The target is the archaeal large ribosomal subunit protein eL31.

Target sequence: MERVYVIPLRDVKRVPRTIRSPKAIRIVREFMQRHMKSDDIVIDSAVNEKIWERGIQKVPPKIKVKATKEEDGSVLVTLVE

Starting binder, a nanobody (VHH) numbered sequentially along its chain: QVKLEESGGGLVQAGGSLRLSCAASGRTDDIYDSGWFRQTPGKERELVAAIIDRNGYAHYADSVKGRFTISRDNAKSTVYLQMNSLKPEDTAVYYCAAWAEDEAEYYWGPGTQVTVSS

In silico complex, binder last:
Amino acid sequence: MERVYVIPLRDVKRVPRTIRSPKAIRIVREFMQRHMKSDDIVIDSAVNEKIWERGIQKVPPKIKVKATKEEDGSVLVTLVE
Amino acid sequence: QVKLEESGGGLVQAGGSLRLSCAASGRTDDIYDSGWFRQTPGKERELVAAIIDRNGYAHYADSVKGRFTISRDNAKSTVYLQMNSLKPEDTAVYYCAAWAEDEAEYYWGPGTQVTVSS
Repeated sequence: MERVYVIPLRDVKRVPRTIRSPKAIRIVREFMQRHMKSDDIVIDSAVNEKIWERGIQKVPPKIKVKATKEEDGSVLVTLVE
Repeated sequence: QVKLEESGGGLVQAGGSLRLSCAASGRTDDIYDSGWFRQTPGKERELVAAIIDRNGYAHYADSVKGRFTISRDNAKSTVYLQMNSLKPEDTAVYYCAAWAEDEAEYYWGPGTQVTVSS
């Protein structure tokens, strides 16, 4: 099962600048857990690269991803450009 | 709560290598995000390297790419920074940081001095 999502990331502004990119990754993980009903979320490196491309403080306002749920219940999250 | 302790700092000649270790103790099961920062007097702490998420994505500051490598050993709850080709400009206090799931801030170690002589 595959689904495409656009995840808003503006909530990173609620945390200190020095932890915004890590917070953004947690936002993506929590979003996937809710929407794909799985605790086993695997975030592909391309998603990290996009979030971190401007450093730890500058996060894009949103990110478009594809979520693929595997037979074992894990969800692979890949970048959509 | 999480407690972080750095080790491996010291004095080294330019071109040399050091390996820093950051041992975490306490409730470490949900800590996957950690990193190394450094600070010189009169300047803000700057990110050196971070290791993120369960699969260990690594991010590096431009000034250390190709010279430093961050890694972790989850069985030991320890994060490492291998520092090669050291330059006098790398002289700083190095701090380990970890972000626990239930906190909005990093836990910080007390810091370890790294001094690179020319």

All structures are computer models, and the effects on binding are predicted from those modelled interfaces rather than measured.

Variant 1 changes Ala50 to Arg in CDR2 of the binder and is predicted to be highly damaging. In the starting design, which serves as the reference, Ala50 lies against Trp52 on a target helix. With arginine, the complex cannot be modelled reliably. A long, charged side chain probably has no room where a methyl group meets the indole ring. The edit is dropped.

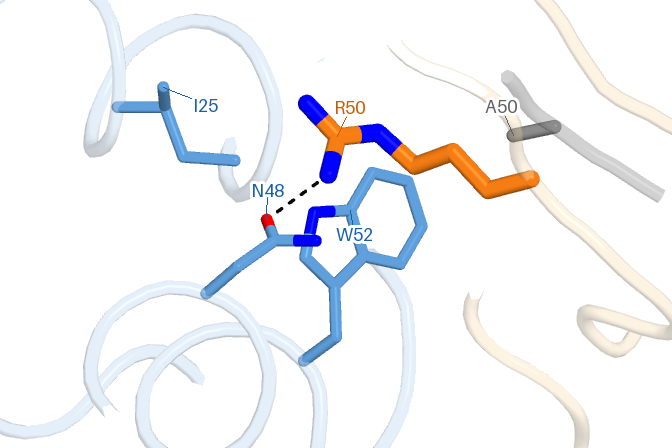
Ala50 to Arg near target Ile25, Asn48 and Trp52, with the old side chain in gray, the new one in orange and target residues in blue. Dashes in these pictures mark polar contacts in a single prediction; only those that persist from model to model count as bonds in the text.

Variant 2, Asp33 to Met in CDR1, is expected to help. The aspartate forms a salt bridge with target Arg26, whereas methionine rests on target Pro22. Binder Tyr32 now leans on Arg26, although binder Ile52 leaves Pro22 and binder Trp99 loses its backbone hydrogen bond to Arg26. Nonpolar coverage of this helix seems to be worth more than the ion pair. This variant becomes the reference.

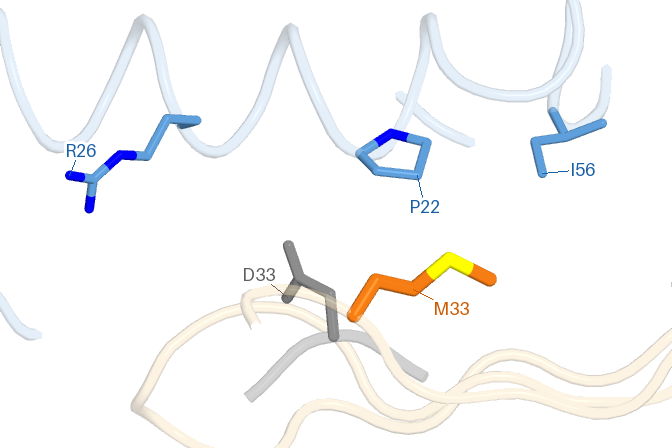
Asp33 to Met, shown with target Pro22, Arg26 and Ile56.

Variant 3 changes Tyr32 to Leu in CDR1 and underperforms in silico. Tyrosine both lies against target Arg26 and hydrogen-bonds to it, while leucine only grazes it. A new contact between binder Met33 and target Trp52 does not compensate. A flat ring is probably a better partner for the arginine than a shorter, branched side chain. Tyr32 stays.

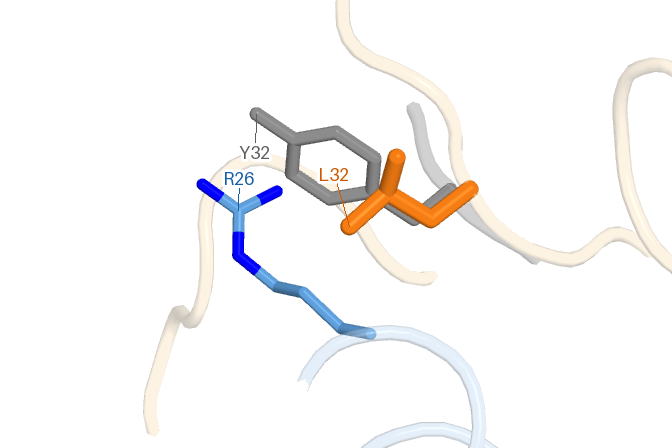
Tyr32 to Leu beside target Arg26.

In variant 4, the CDR2 edit Arg54 to Tyr is predicted to be harmful. Both side chains lie against target Arg29, but the neighbouring contacts change. Binder Asp53 loses its salt bridge to Arg29 and its contact with target Ile25, and binder Ile52 trades target Trp52 for Pro22. Any benefit of removing a positive charge near Arg29 appears to be outweighed by this rearrangement. The reference is unchanged.

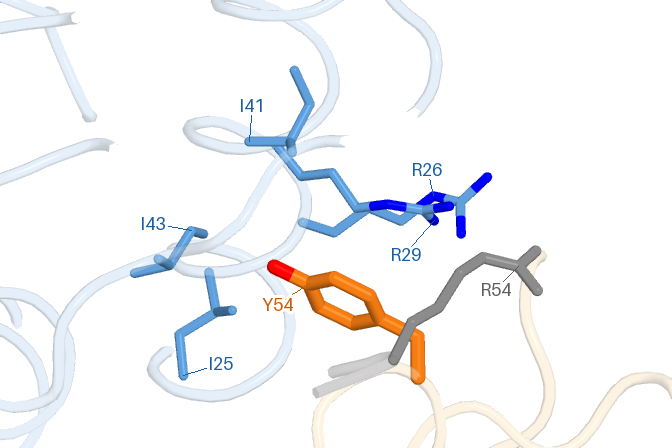
Arg54 to Tyr among target Ile25, Arg26, Arg29, Ile41 and Ile43.

Variant 5 carries His59 to Met in CDR2, which is expected to hurt severely. Histidine sits against target Trp52, and with methionine no dependable binding arrangement emerges. The tryptophan may need a compact, flat or partly polar neighbour here, which a flexible thioether does not supply. His59 is retained.

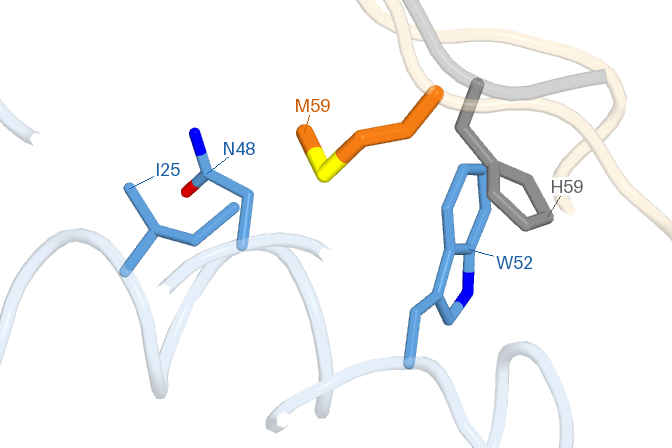
His59 to Met, with target Ile25, Asn48 and Trp52.

Variant 6 changes Tyr32 to Phe in CDR1 and outperforms the reference in silico. Removing the hydroxyl costs the hydrogen bond to target Arg26, but the ring stays against that residue and also meets target Ile25. Together with the leucine result, this suggests that the ring matters more than the hydrogen bond, and that a fully nonpolar ring suits the patch next to Ile25. Phe32 joins Met33 in the new reference.

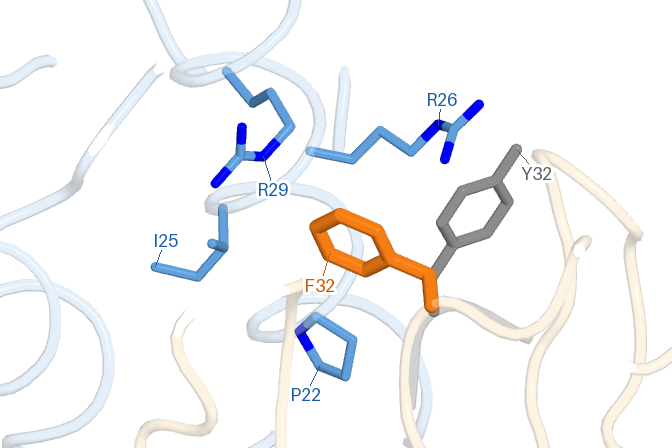
Tyr32 to Phe alongside target Pro22, Ile25, Arg26 and Arg29.

Variant 7, Tyr57 to Phe in CDR2, is predicted to be strongly harmful. Tyrosine spans target Ser45, Asn48, Glu49 and Trp52, and phenylalanine keeps all but Ser45. Binder Asp53 also loses target Ile25 and its salt bridge to Arg29, and binder Trp99 separates from target Arg26. The hydroxyl may help seat the loop on this more polar surface, although no hydrogen bond from it is evident. The edit is not kept.

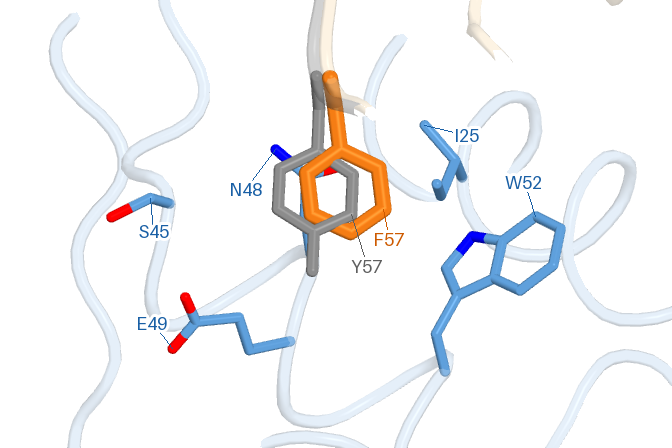
Tyr57 to Phe, shown with target Ser45, Asn48, Glu49 and Trp52.

In variant 8, Glu103 to Lys in CDR3 is predicted to be advantageous. The glutamate has no stable contact with the target, and the lysine only brushes target Ile19, so direct contacts explain little. The neighbouring binder residue Asp102, however, now lies against target Arg26. Reversing the charge may help this acidic loop settle into a better position. The reference now carries Phe32, Met33 and Lys103.

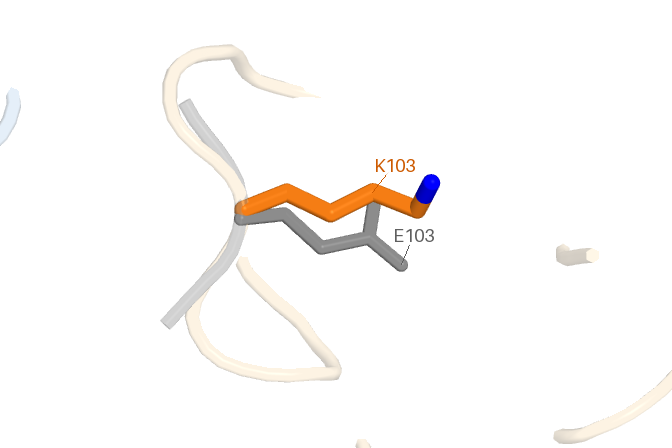
Glu103 to Lys, with no target residue near enough to be shown.

Variant 9 changes Phe32 to Asp in CDR1 and underperforms by a wide margin in silico. Aspartate forms a salt bridge with target Arg26 but gives up the ring's close fit against Ile25 and Arg26. Binder Ile52 loses Ile25 and binder Asp53 loses its salt bridge to target Arg29, both picking up target Asn48, while binder Met33 reaches target Trp52. Charge pairing is apparently a poor substitute for an aromatic surface here. Phe32 stays.

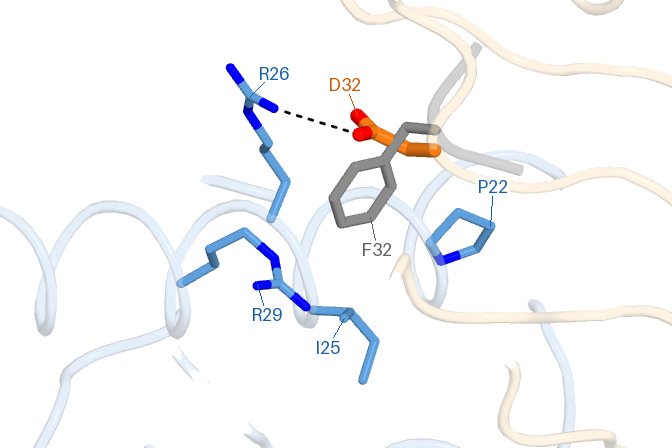
Phe32 to Asp near target Pro22, Ile25, Arg26 and Arg29.

Variant 10, His59 to Leu in CDR2, is expected to hurt greatly. Histidine contacts target Trp52, whereas the leucine variant yields no trustworthy model of the complex. Since methionine gives the same result, hydrophobicity alone seems insufficient, and the shape or polarity of the imidazole is the likelier requirement. The reference stands.

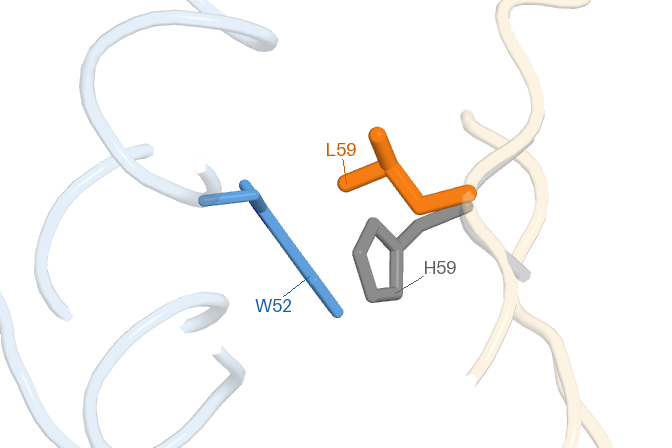
His59 to Leu next to target Trp52.

In variant 11, the CDR2 edit Ile52 to Val is predicted to be very damaging. Isoleucine bridges target Ile25 and Trp52, which lie on separate helices, while valine makes only a faint contact with target Asn48. In CDR3, binder Trp99 loses target Arg26 and binder Asp102 loses its salt bridge to target Lys23. One carbon less probably leaves the hydrophobic centre underfilled and lets the binder shift. Ile52 is retained.

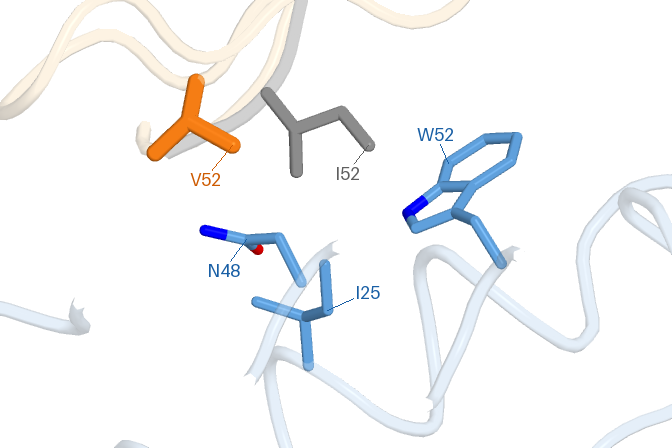
Ile52 to Val, with target Ile25, Asn48 and Trp52.

Variant 12 changes Asp53 to Pro in CDR2 and is predicted to be severely harmful. Aspartate lies against target Arg29 and forms a salt bridge with it, whereas proline makes no lasting contact. Binder Ile52 loses target Trp52, binder Tyr57 loses target Ser45, and binder Asn55 no longer hydrogen-bonds to the backbone of target Ile43. Binder Glu101 gains a salt bridge to target Arg26, but the lost charge and constrained backbone likely dislodge CDR2. The edit is discarded.

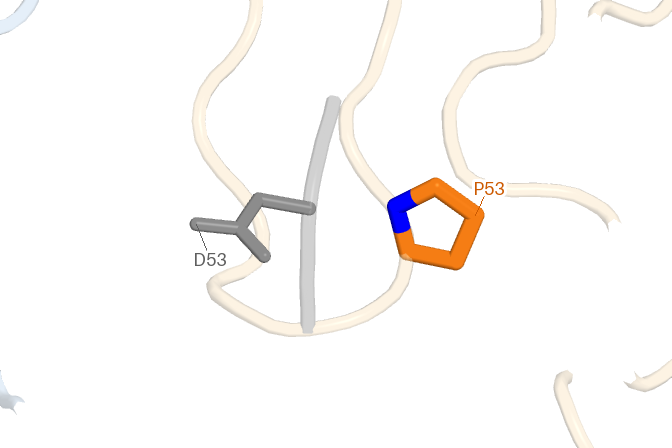
Asp53 to Pro, with the old binder superimposed on the new pose and no target residue close enough to appear.

Variant 13, Trp99 to Ala in CDR3, falls far short of the reference in silico. Tryptophan covers target Ile19, Pro22, Lys23 and Arg26, while alanine scarcely reaches Ile19. Binder Phe32 moves from target Ile25 to Pro22 and binder Glu101 meets Arg26, but the Asp102 salt bridge to target Lys23 and the Tyr57 contact with target Ser45 disappear. The broad indole appears to anchor CDR3 along the helix. Trp99 stays.

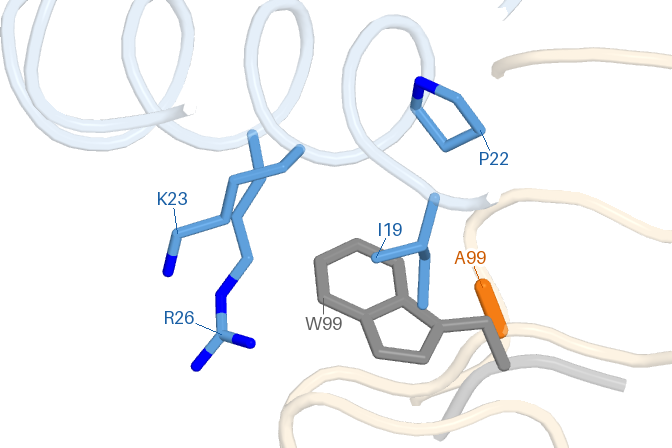
Trp99 to Ala, shown with target Ile19, Pro22, Lys23 and Arg26.

Variant 14 carries Arg54 to Lys in CDR2, which is expected to hurt substantially. The arginine sits near the like-charged target Arg29, and lysine makes only slight contact there. Binder Ile52 loses both target Ile25 and Trp52, and the framework residue Leu47 also leaves Trp52. As tyrosine also underperforms, the guanidinium group may help hold the loop in place, though the residue's own contacts do not show how. The reference keeps Arg54.

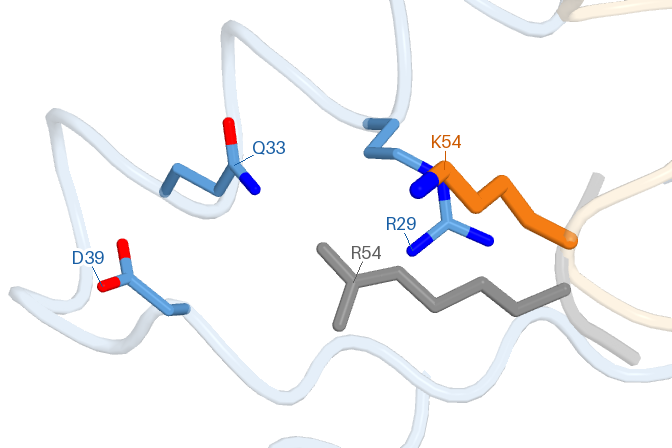
Arg54 to Lys near target Arg29, Gln33 and Asp39.

In variant 15, Phe32 to Gln in CDR1 is predicted to be highly damaging. Glutamine rests on target Arg26 and hydrogen-bonds to it but, unlike phenylalanine, misses target Ile25. Binder Met33 gains target Trp52 and binder Arg54 settles against target Arg29, yet CDR2 loses the Ile52 contact with Ile25, the Asp53 salt bridge and the Asn55 hydrogen bond. As with aspartate, a polar bond to Arg26 does not seem to replace the ring. The edit is dropped.

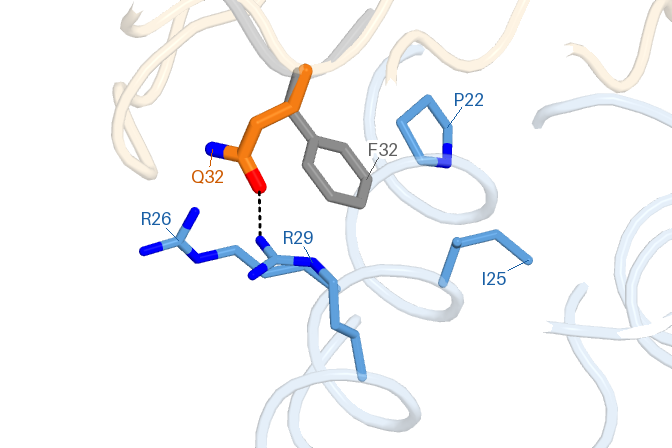
Phe32 to Gln alongside target Pro22, Ile25, Arg26 and Arg29.

Variant 16 changes Tyr57 to Ser in CDR2 and is predicted to be very harmful. Tyrosine lies across target Ser45, Asn48, Glu49 and Trp52, and with serine the binder finds no convincing placement. Serine offers a hydroxyl without a ring, and phenylalanine a ring without a hydroxyl, so the position appears to need both. Tyr57 is retained.

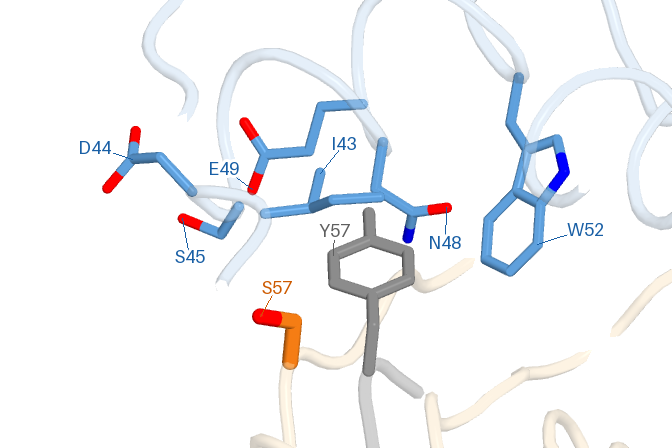
Tyr57 to Ser among target Ile43, Asp44, Ser45, Asn48, Glu49 and Trp52.

Variant 17, Asp102 to Tyr in CDR3, underperforms heavily in silico. Aspartate pairs with target Lys23 and lies against target Arg26, whereas tyrosine forms no salt bridge and hardly meets Arg26. Binder Trp99 also loses Arg26, and a new salt bridge from binder Arg54 to target Asp40 does not make up the difference. A small acid probably suits these two basic residues better than a bulky, neutral ring. Asp102 stays.

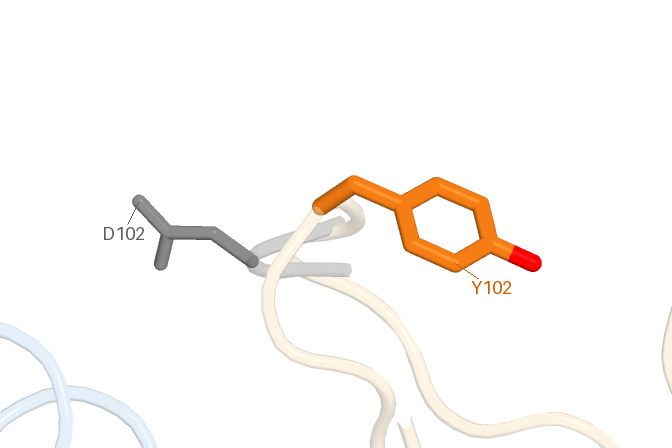
Asp102 to Tyr, with the old binder overlaid on the new pose and no target residue within drawing range.

Variant 18 changes Asp53 to Glu in CDR2 and is expected to hurt badly. Despite its matching charge, glutamate loses the salt bridge to target Arg29 and finds no steady partner. Binder Ile52 comes away from target Ile25 and Trp52, as does binder Leu47 from Trp52, while binder Arg54 meets Arg29 and binder Glu101 pairs with target Arg26. Taken with the proline result, this suggests that both the charge and the short reach of aspartate matter. The reference is unchanged.

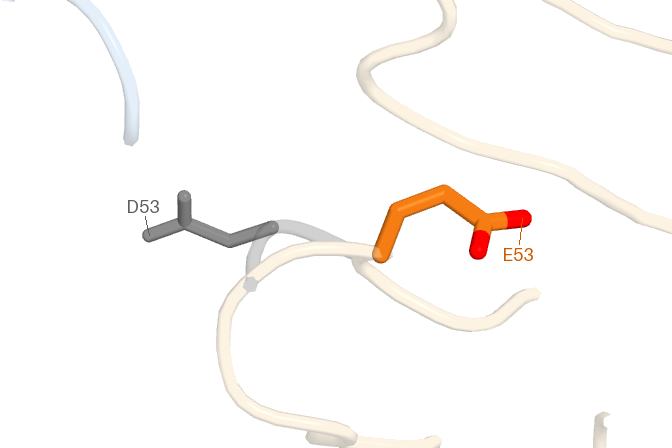
Asp53 to Glu, with the old binder aligned to the new pose and no target residue near enough to be drawn.

The best design is variant 8, which combines Tyr32 to Phe, Asp33 to Met and Glu103 to Lys. It far outperforms the starting design in silico, and its interface is modelled with confidence.

Final sequence: QVKLEESGGGLVQAGGSLRLSCAASGRTDDIFMSGWFRQTPGKERELVAAIIDRNGYAHYADSVKGRFTISRDNAKSTVYLQMNSLKPEDTAVYYCAAWAEDKAEYYWGPGTQVTVSS

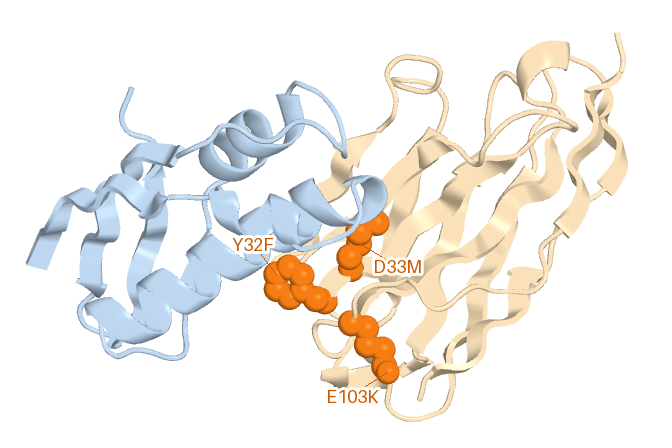
The final complex, with the target in pale blue, the binder in pale orange and the side chains that differ from the start as orange spheres.

For this target, the predictions favor a closely fitted hydrophobic centre over target Pro22, Ile25 and Trp52. On the binder, this means isoleucine at position 52 to bridge Ile25 and Trp52, a nonpolar aromatic ring at 32 against Ile25 and Arg26, and methionine at 33 over Pro22. The large indole of binder Trp99 covers target Ile19, Pro22, Lys23 and Arg26. Around target Trp52, the models prefer histidine at binder position 59, a small residue at 50 and tyrosine, with both ring and hydroxyl, at 57.

Beside this centre, the predictions favor aspartates at binder positions 53 and 102, paired with target Arg29 and Lys23, along with arginine at 54 and lysine over glutamate at 103. Binder Leu47 on target Trp52 and Ile56, Asn55 on target Val42 and Ile43, and Tyr106 on target Thr18 and Ile19 complete the modelled interface, but no variant tests them.

The predictions argue against trading nonpolar contact at binder positions 32 and 33 for polar bonds to target Arg26, shrinking the side chains at 52, 57 or 99, placing a long, charged residue at 50, or replacing the ring at 59 with an aliphatic chain. Even conservative edits in CDR2 are expected to be costly, since Ile52 to Val, Asp53 to Glu, Arg54 to Lys and Tyr57 to Phe each disrupt contacts beyond the edited residue.